# Tuning an antibody Fv against an HPr domain-containing protein

The target is an HPr domain-containing protein from unclassified Lachnospiraceae, possibly just one domain of it: MKSVNIVLNSIEKANNFVRDMGSIEGNAVISFGRYYINAKSLLGVFSLDLTKPLELESGNWKEEYDVLVHKYMTDCKERK

The starting antibody Fv: VH: QVQLVQSGAEVKKPGASVKVSCKASGYTSTDDSMNWVRQAPGQGLEWMGLIRYSNGANQYAQKLQGRVTMTTDTSTSTAYMELRSLRSDDTAVYYCARDTFLSPDAYWGQGTLVTVSS VL: DIQMTQSPSSLSASVGDRVTITCKASQNILSLLGWYQQKPGKAPKRLIYSASDLDSGVPSRFSGSGSGTEFTLTISNLQPEDFATYYCQQLLKGPYTFGQGTKLEIK

The predicted pose of the binder on its target:
Amino acid sequence: MKSVNIVLNSIEKANNFVRDMGSIEGNAVISFGRYYINAKSLLGVFSLDLTKPLELESGNWKEEYDVLVHKYMTDCKERK
Amino acid sequence: QVQLVQSGAEVKKPGASVKVSCKASGYTSTDDSMNWVRQAPGQGLEWMGLIRYSNGANQYAQKLQGRVTMTTDTSTSTAYMELRSLRSDDTAVYYCARDTFLSPDAYWGQGTLVTVSS
Amino acid sequence: DIQMTQSPSSLSASVGDRVTITCKASQNILSLLGWYQQKPGKAPKRLIYSASDLDSGVPSRFSGSGSGTEFTLTISNLQPEDFATYYCQQLLKGPYTFGQGTKLEIK
């Protein structure tokens, strides 16, 4: 199981994220509060408040996917 | 409204292959996946795998890896499941199911009986 | 693989009864669980997704609950048309395994 915090605060980021999630094996969900949204669904992702941090979770996570999602992760170093 | 219509029953010998089709009508979505599930006589449901319409990405049950291929033809809204090197314990009803993961709409095909006998 | 274990394997009940069917996952599956009904000779029909959300057109006498590793399907005010076999399925980690089924017989 993998769980990471992400931010999809532009239309371009959200589009790229859904495309990237479509390429991984297995289901991936975004959780916020008690709700789960299919991370591979364009309509699902655009129904979210994209100005807020989101939590990405997946059961079939491969180490190679870490590079794929790094650009969406919240990171204090990104300020520099 | 939304229908999944599968190809007809097949009788095969051990070692042969079968290709089952599943045509969707009434609704199409490029974000959806088509799942394949089988059920041997008197047994429970067994998930075989899925294929995503938009990009052809797939995931197969490990026990079937190497024997199964799932494909789509988006121009005809048809998904296919091919199972090779058939054995008698592959005798089952094969279902396609539209994967509407985390949403209220789910649709199943009528099932395709594949009988493998020597 | 994640194993899904249902209990009971079968049960008998009368019209009007309240019945529960349980499903236990071999590891945490969040709330990523579906419940399916299958009548003899027919394709399965999904009743519940996301552990507790009813599919379109499913009677409110069906309800699902649970998270993590233990889940229940409850049928209140049992009706003759509820005679069927019920399956759970986890959707966290492929292969997306089903429980072995629970056969519900109506007296």

The site spans target G22 in a helix, V29, Y36, I37, N38 and E57 in strands, and M1, I24 through A28, K40, G59 and N60 in loops. Numbering is sequential along each chain, with no antibody scheme applied. Residues labelled heavy-chain or light-chain belong to the binder.

All structures and outcomes here are computational predictions, plausible but not measured in any experiment. Each trial is compared with the baseline, the best design so far.

## 1. Heavy-chain F101L

If F101L were made, binding would probably be severely compromised. In CDR-H3, the phenylalanine rests against target N27, V29 and N38, while the leucine variant has no reliable docked position. Leucine is still hydrophobic, but it may lack the broad face needed to cover all three.

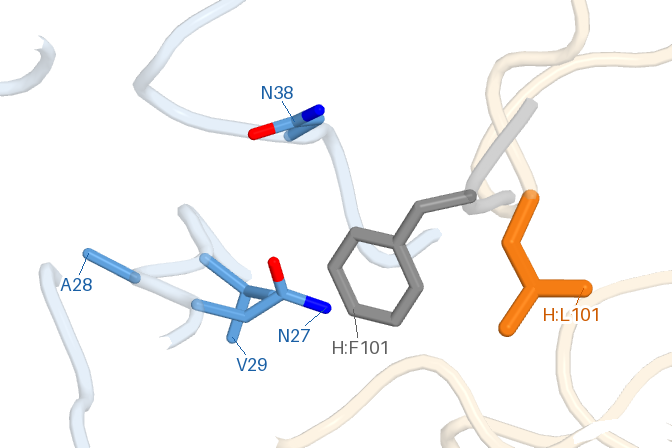
Heavy-chain F101L near target N27, V29 and N38, with the old side chain gray, the new one orange and target residues blue. Dashes in these pictures mark polar contacts in a single prediction; the text goes by what most predictions agree on, which may be fewer bonds.

## 2. Light-chain L30F

Here's what L30F does in the model: it lowers affinity sharply. This CDR-L1 leucine lies against target M1 and Y36. An aromatic ring could in principle stack with the tyrosine, but the model cannot place the variant with any certainty. A larger, stiffer side chain may not fit.

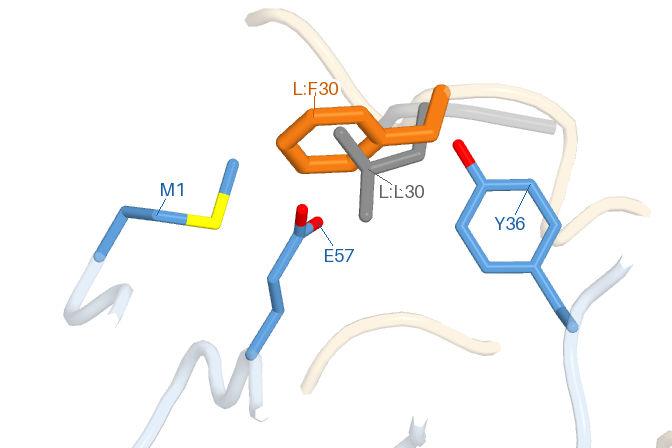
Light-chain L30F, overlaid on the baseline pose, near target M1, Y36 and E57.

## 3. Heavy-chain N55K

Variant N55K gives a large predicted affinity loss. The CDR-H2 asparagine hydrogen-bonds to the backbone of target G22, and with lysine the binding mode becomes uncertain. A long, charged side chain is probably a poor substitute for a short amide this close to the target's main chain.

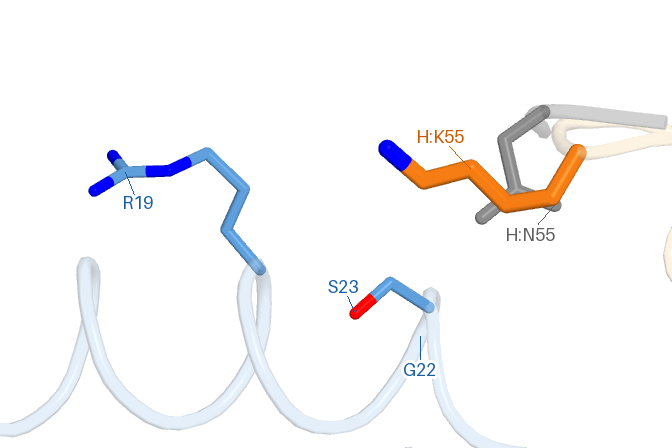
Heavy-chain N55K near target R19, G22 and S23.

## 4. Light-chain L92K

With L92K, binding would probably be much weaker. The CDR-L3 leucine covers target M1 and G59, whereas the lysine variant yields no trustworthy complex. Neither a methionine side chain nor a glycine offers a counter-charge, so lysine may give up water with little in return.

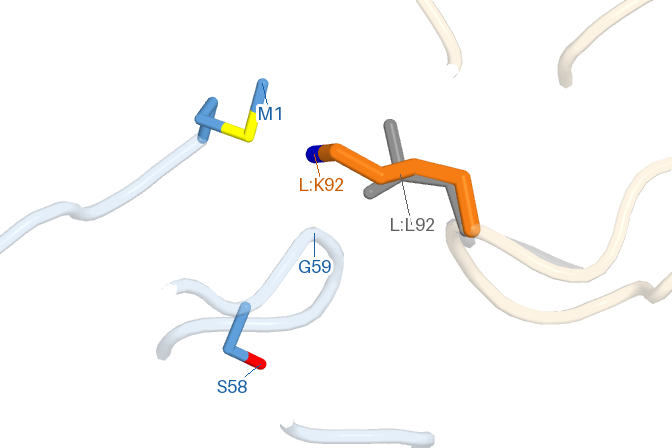
Light-chain L92K, overlaid on the baseline pose, near target M1, S58 and G59.

## 5. Heavy-chain F101T

Here's what to expect from F101T: a steep fall in affinity. The model no longer settles on a way to dock the Fv. Threonine is short and branched, and probably cannot span target N27, V29 and N38 as the ring does.

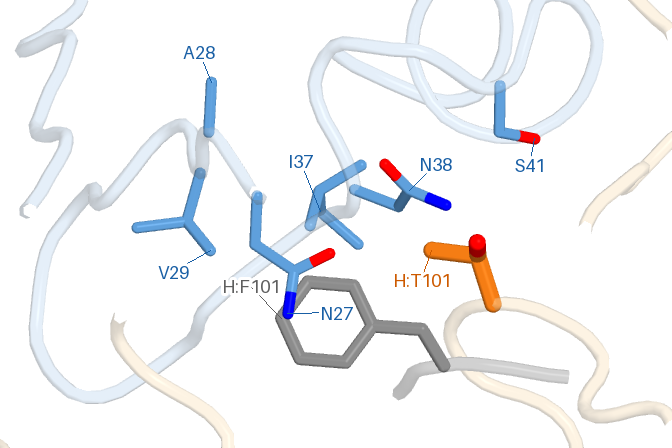
Heavy-chain F101T, overlaid on the baseline pose, near target N27, V29 and N38.

## 6. Heavy-chain F101Q

Variant F101Q comes out with a large predicted affinity loss. Glutamine could in principle hydrogen-bond with target N27 or N38, yet no dependable complex emerges. Together with leucine and threonine, this suggests that the ring's size and flatness matter more than polarity alone.

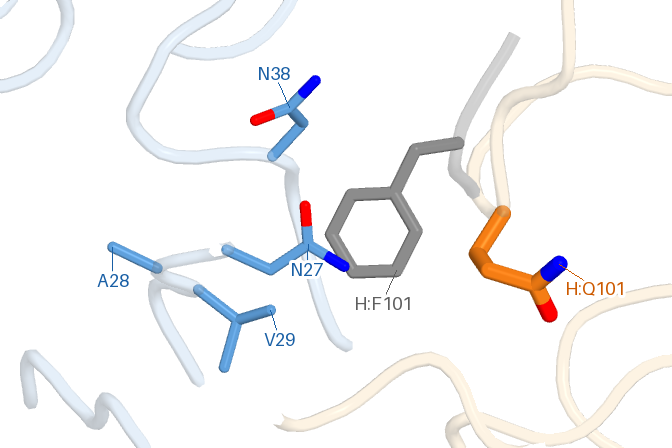
Heavy-chain F101Q, overlaid on the baseline pose, near target N27, V29 and N38.

## 7. Light-chain L91T

If L91T were made, binding would probably suffer badly. This CDR-L3 leucine uses its backbone to hydrogen-bond with target N27, and the variant's placement is unreliable. Threonine has the same backbone atoms, so the contact doesn't explain the result. Perhaps the leucine helps hold the loop in shape.

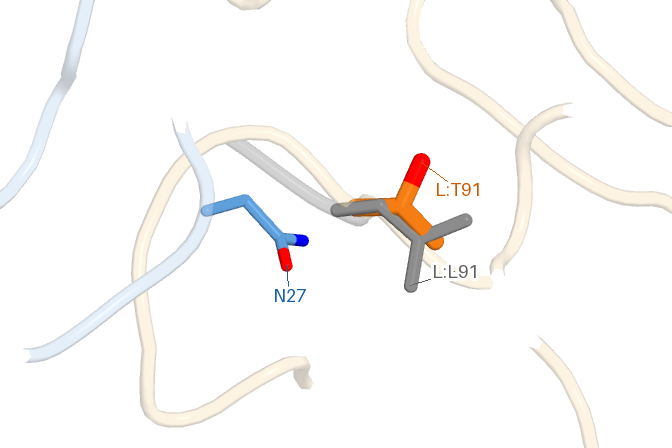
Light-chain L91T, overlaid on the baseline pose, near target N27.

## 8. Heavy-chain R52Y

Here's what R52Y does: it lowers predicted affinity. The CDR-H2 arginine touches target G22 and hydrogen-bonds to the K40 backbone. Tyrosine instead lies against K40 and hydrogen-bonds to N27 and the G26 backbone. Those new bonds apparently don't repay what arginine's long, flexible reach provides, so the baseline keeps it.

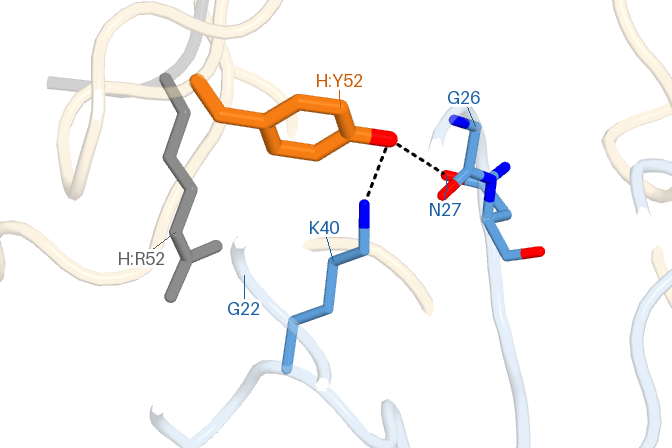
Heavy-chain R52Y near target G22, G26, N27 and K40.

## 9. Light-chain L30W

Variant L30W shows a heavy loss of predicted affinity. As with phenylalanine, the leucine's fit against target M1 and Y36 gives way to an uncertain complex. Both results point to limited room for a rigid ring. The starting design is still the baseline.

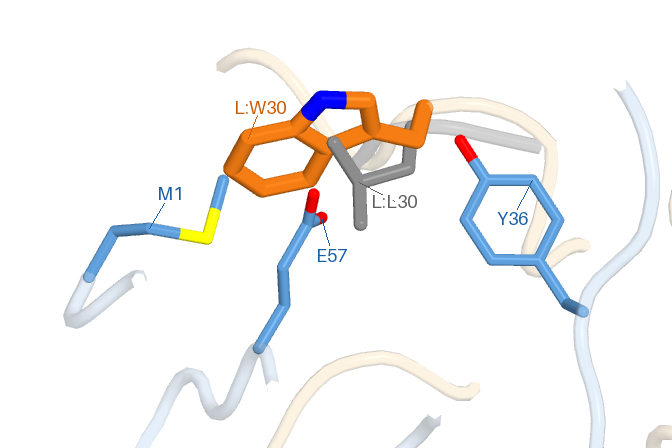
Light-chain L30W, overlaid on the baseline pose, near target M1, Y36 and E57.

## 10. Light-chain G94L

If G94L were made, binding would probably improve. The CDR-L3 glycine offers only a backbone hydrogen bond to target N60. Leucine keeps that bond and adds side-chain contact with G26 and N60, plausibly filling unused space.

The surroundings shift too. Light-chain Y96 gains another hydrogen bond to target N27, and heavy-chain L102 loses touch with V29. Heavy-chain R52 gives up its G22 contact and its bond to the K40 backbone, ending up near that lysine's like charge. The net effect is favorable, and G94L joins the baseline.

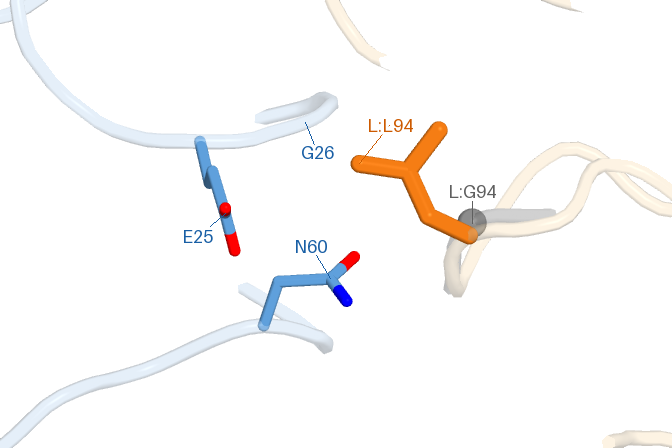
Light-chain G94L near target E25, G26 and N60.

## 11. Light-chain Y96F

Here's the prediction for Y96F: affinity drops drastically. In the baseline, this CDR-L3 tyrosine hydrogen-bonds to both the backbone and side chain of target N27. Phenylalanine lacks only the hydroxyl, yet the model loses confidence in the docking. That makes the hydroxyl a likely anchor.

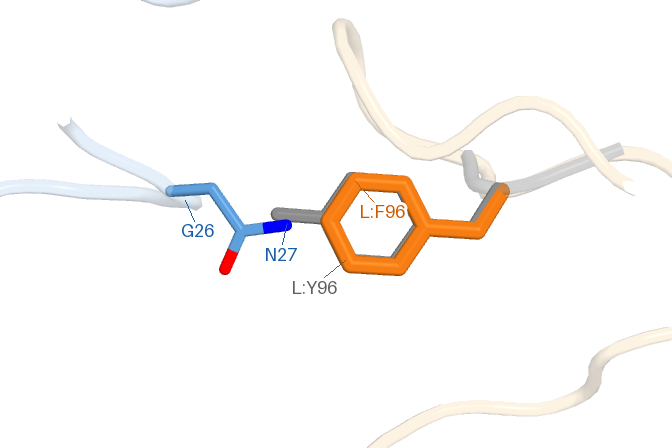
Light-chain Y96F, overlaid on the baseline pose, near target G26 and N27.

## 12. Light-chain L94T

Variant L94T lands at roughly equal predicted affinity. Threonine loses leucine's contact with target G26, but keeps the backbone bond to N60, still touches it, and adds a side-chain hydrogen bond to it. Heavy-chain Q59 also picks up a bond to the G26 backbone. Polar gains seem to offset the lost packing, and the baseline keeps leucine.

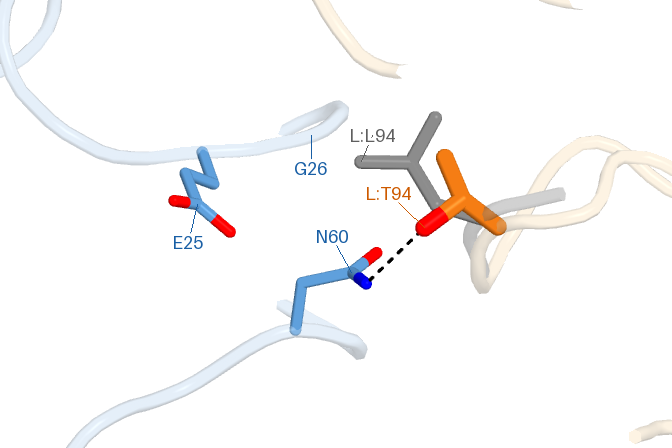
Light-chain L94T near target E25, G26 and N60.

## 13. Light-chain Y96N

With Y96N, binding would probably be far weaker. Asparagine only grazes target N27, where tyrosine makes its hydrogen bonds. Heavy-chain Q59 gains a bond to the G26 backbone and heavy-chain L102 regains V29, without rescuing the design. Taken with Y96F, this suggests the position needs both a polar tip and the length to deliver it.

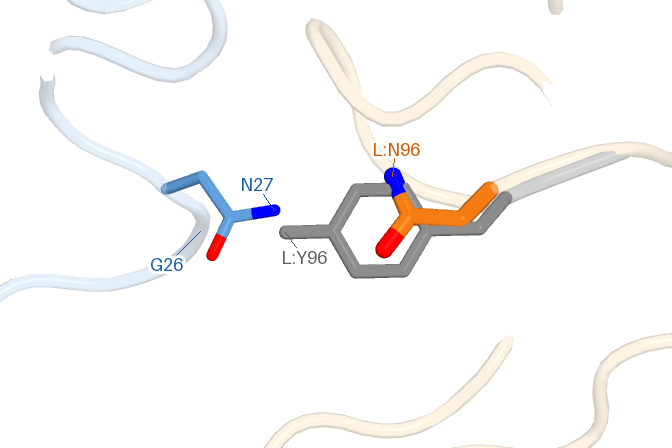
Light-chain Y96N near target G26 and N27.

## 14. Heavy-chain L102F

Here's what L102F is expected to do: lower affinity. The CDR-H3 leucine lies along target Y36, I37 and N38. Phenylalanine moves onto N27, V29 and N38, and neighboring heavy-chain F101 loses exactly those contacts. The rings appear to compete for one patch, while position 102 abandons Y36 and I37. Leucine stays.

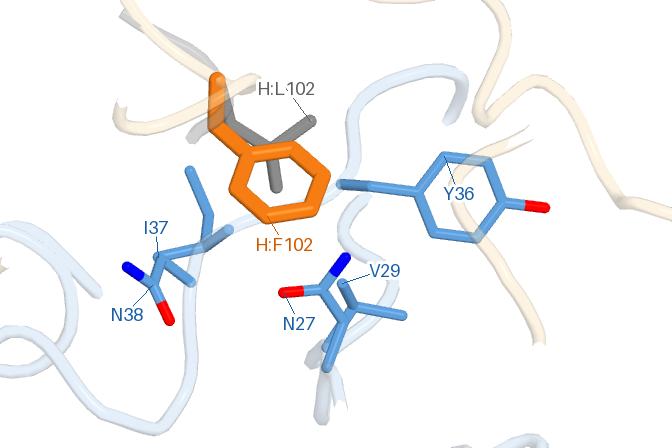
Heavy-chain L102F near target N27, V29, Y36, I37 and N38.

## 15. Heavy-chain F101L

Variant F101L, now on the baseline carrying light-chain G94L, gives a large predicted affinity loss. Removing the ring from target N27, V29 and N38 again leaves the docking unresolved. The added light-chain contact evidently doesn't make it dispensable.

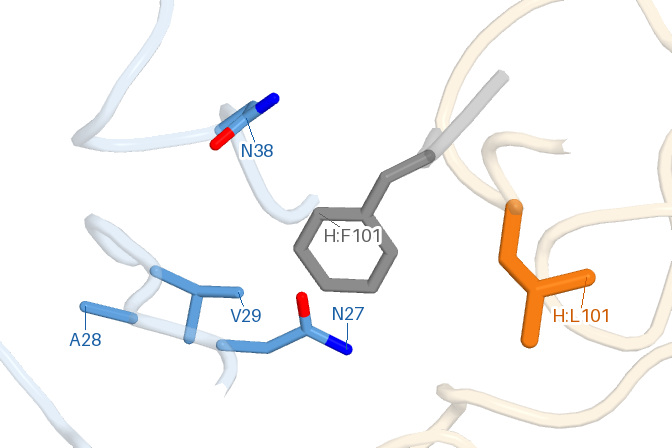
Heavy-chain F101L, overlaid on the baseline pose, near target N27, V29 and N38.

## 16. Heavy-chain Q59H

If Q59H were made, binding would probably improve. In the baseline, this CDR-H2 glutamine hydrogen-bonds to target E25 and rests against it. Histidine keeps just the hydrogen bond, so the contacts alone don't explain the gain. Its stiffer ring may present a donor to the glutamate with less loss of flexibility. Q59H is carried forward.

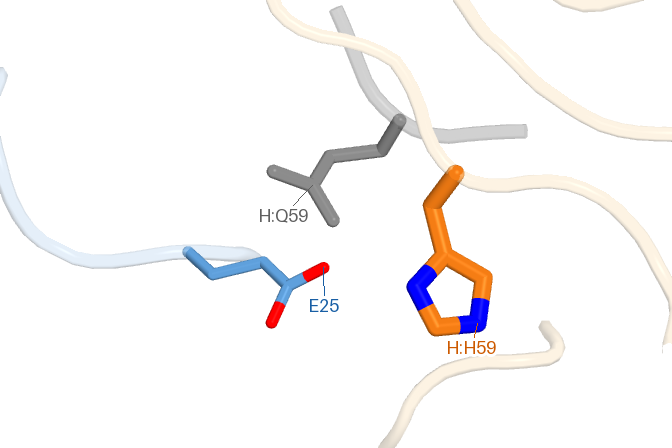
Heavy-chain Q59H near target E25.

## The resulting design

The best design combines light-chain G94L with heavy-chain Q59H. It is predicted to bind far better than the start, and its interface is modelled with confidence.

Its sequence: VH: QVQLVQSGAEVKKPGASVKVSCKASGYTSTDDSMNWVRQAPGQGLEWMGLIRYSNGANHYAQKLQGRVTMTTDTSTSTAYMELRSLRSDDTAVYYCARDTFLSPDAYWGQGTLVTVSS VL: DIQMTQSPSSLSASVGDRVTITCKASQNILSLLGWYQQKPGKAPKRLIYSASDLDSGVPSRFSGSGSGTEFTLTISNLQPEDFATYYCQQLLKLPYTFGQGTKLEIK

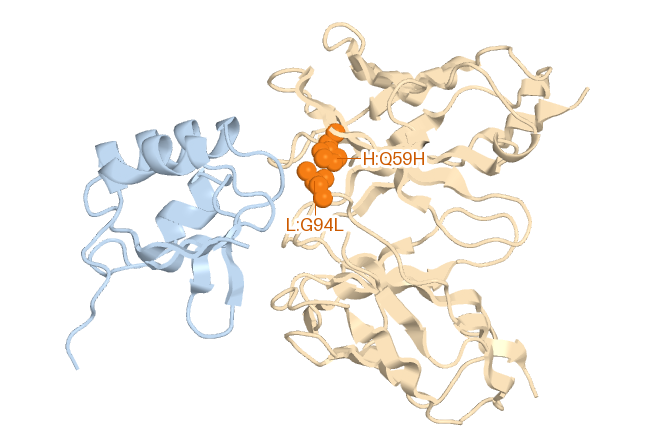
The final complex, with the target pale blue, the binder pale orange and the side chains changed by light-chain G94L and heavy-chain Q59H as orange spheres.

## What this target wants

The predictions favor an interface centered on target N27. Heavy-chain F101 supplies a flat ring across N27, V29 and N38, while light-chain Y96 reaches N27 with its hydroxyl. Around them, leucine is preferred at heavy-chain 102 along Y36 to N38, at light-chain 30 and 92 near M1, and at light-chain 91.

At light-chain 94, the model favors a side chain that engages target N60, with leucine and threonine about equal. In CDR-H2, it favors heavy-chain H59 facing E25, and keeping R52 and N55. In the final complex, R52 hydrogen-bonds to the G22 backbone, though it remains near the like charge of K40.

The changes predicted to cost binding are smaller side chains at heavy-chain 101 or light-chain 96, rings at light-chain 30 or heavy-chain 102, lysine at heavy-chain 55 or light-chain 92, tyrosine at heavy-chain 52, and threonine at light-chain 91.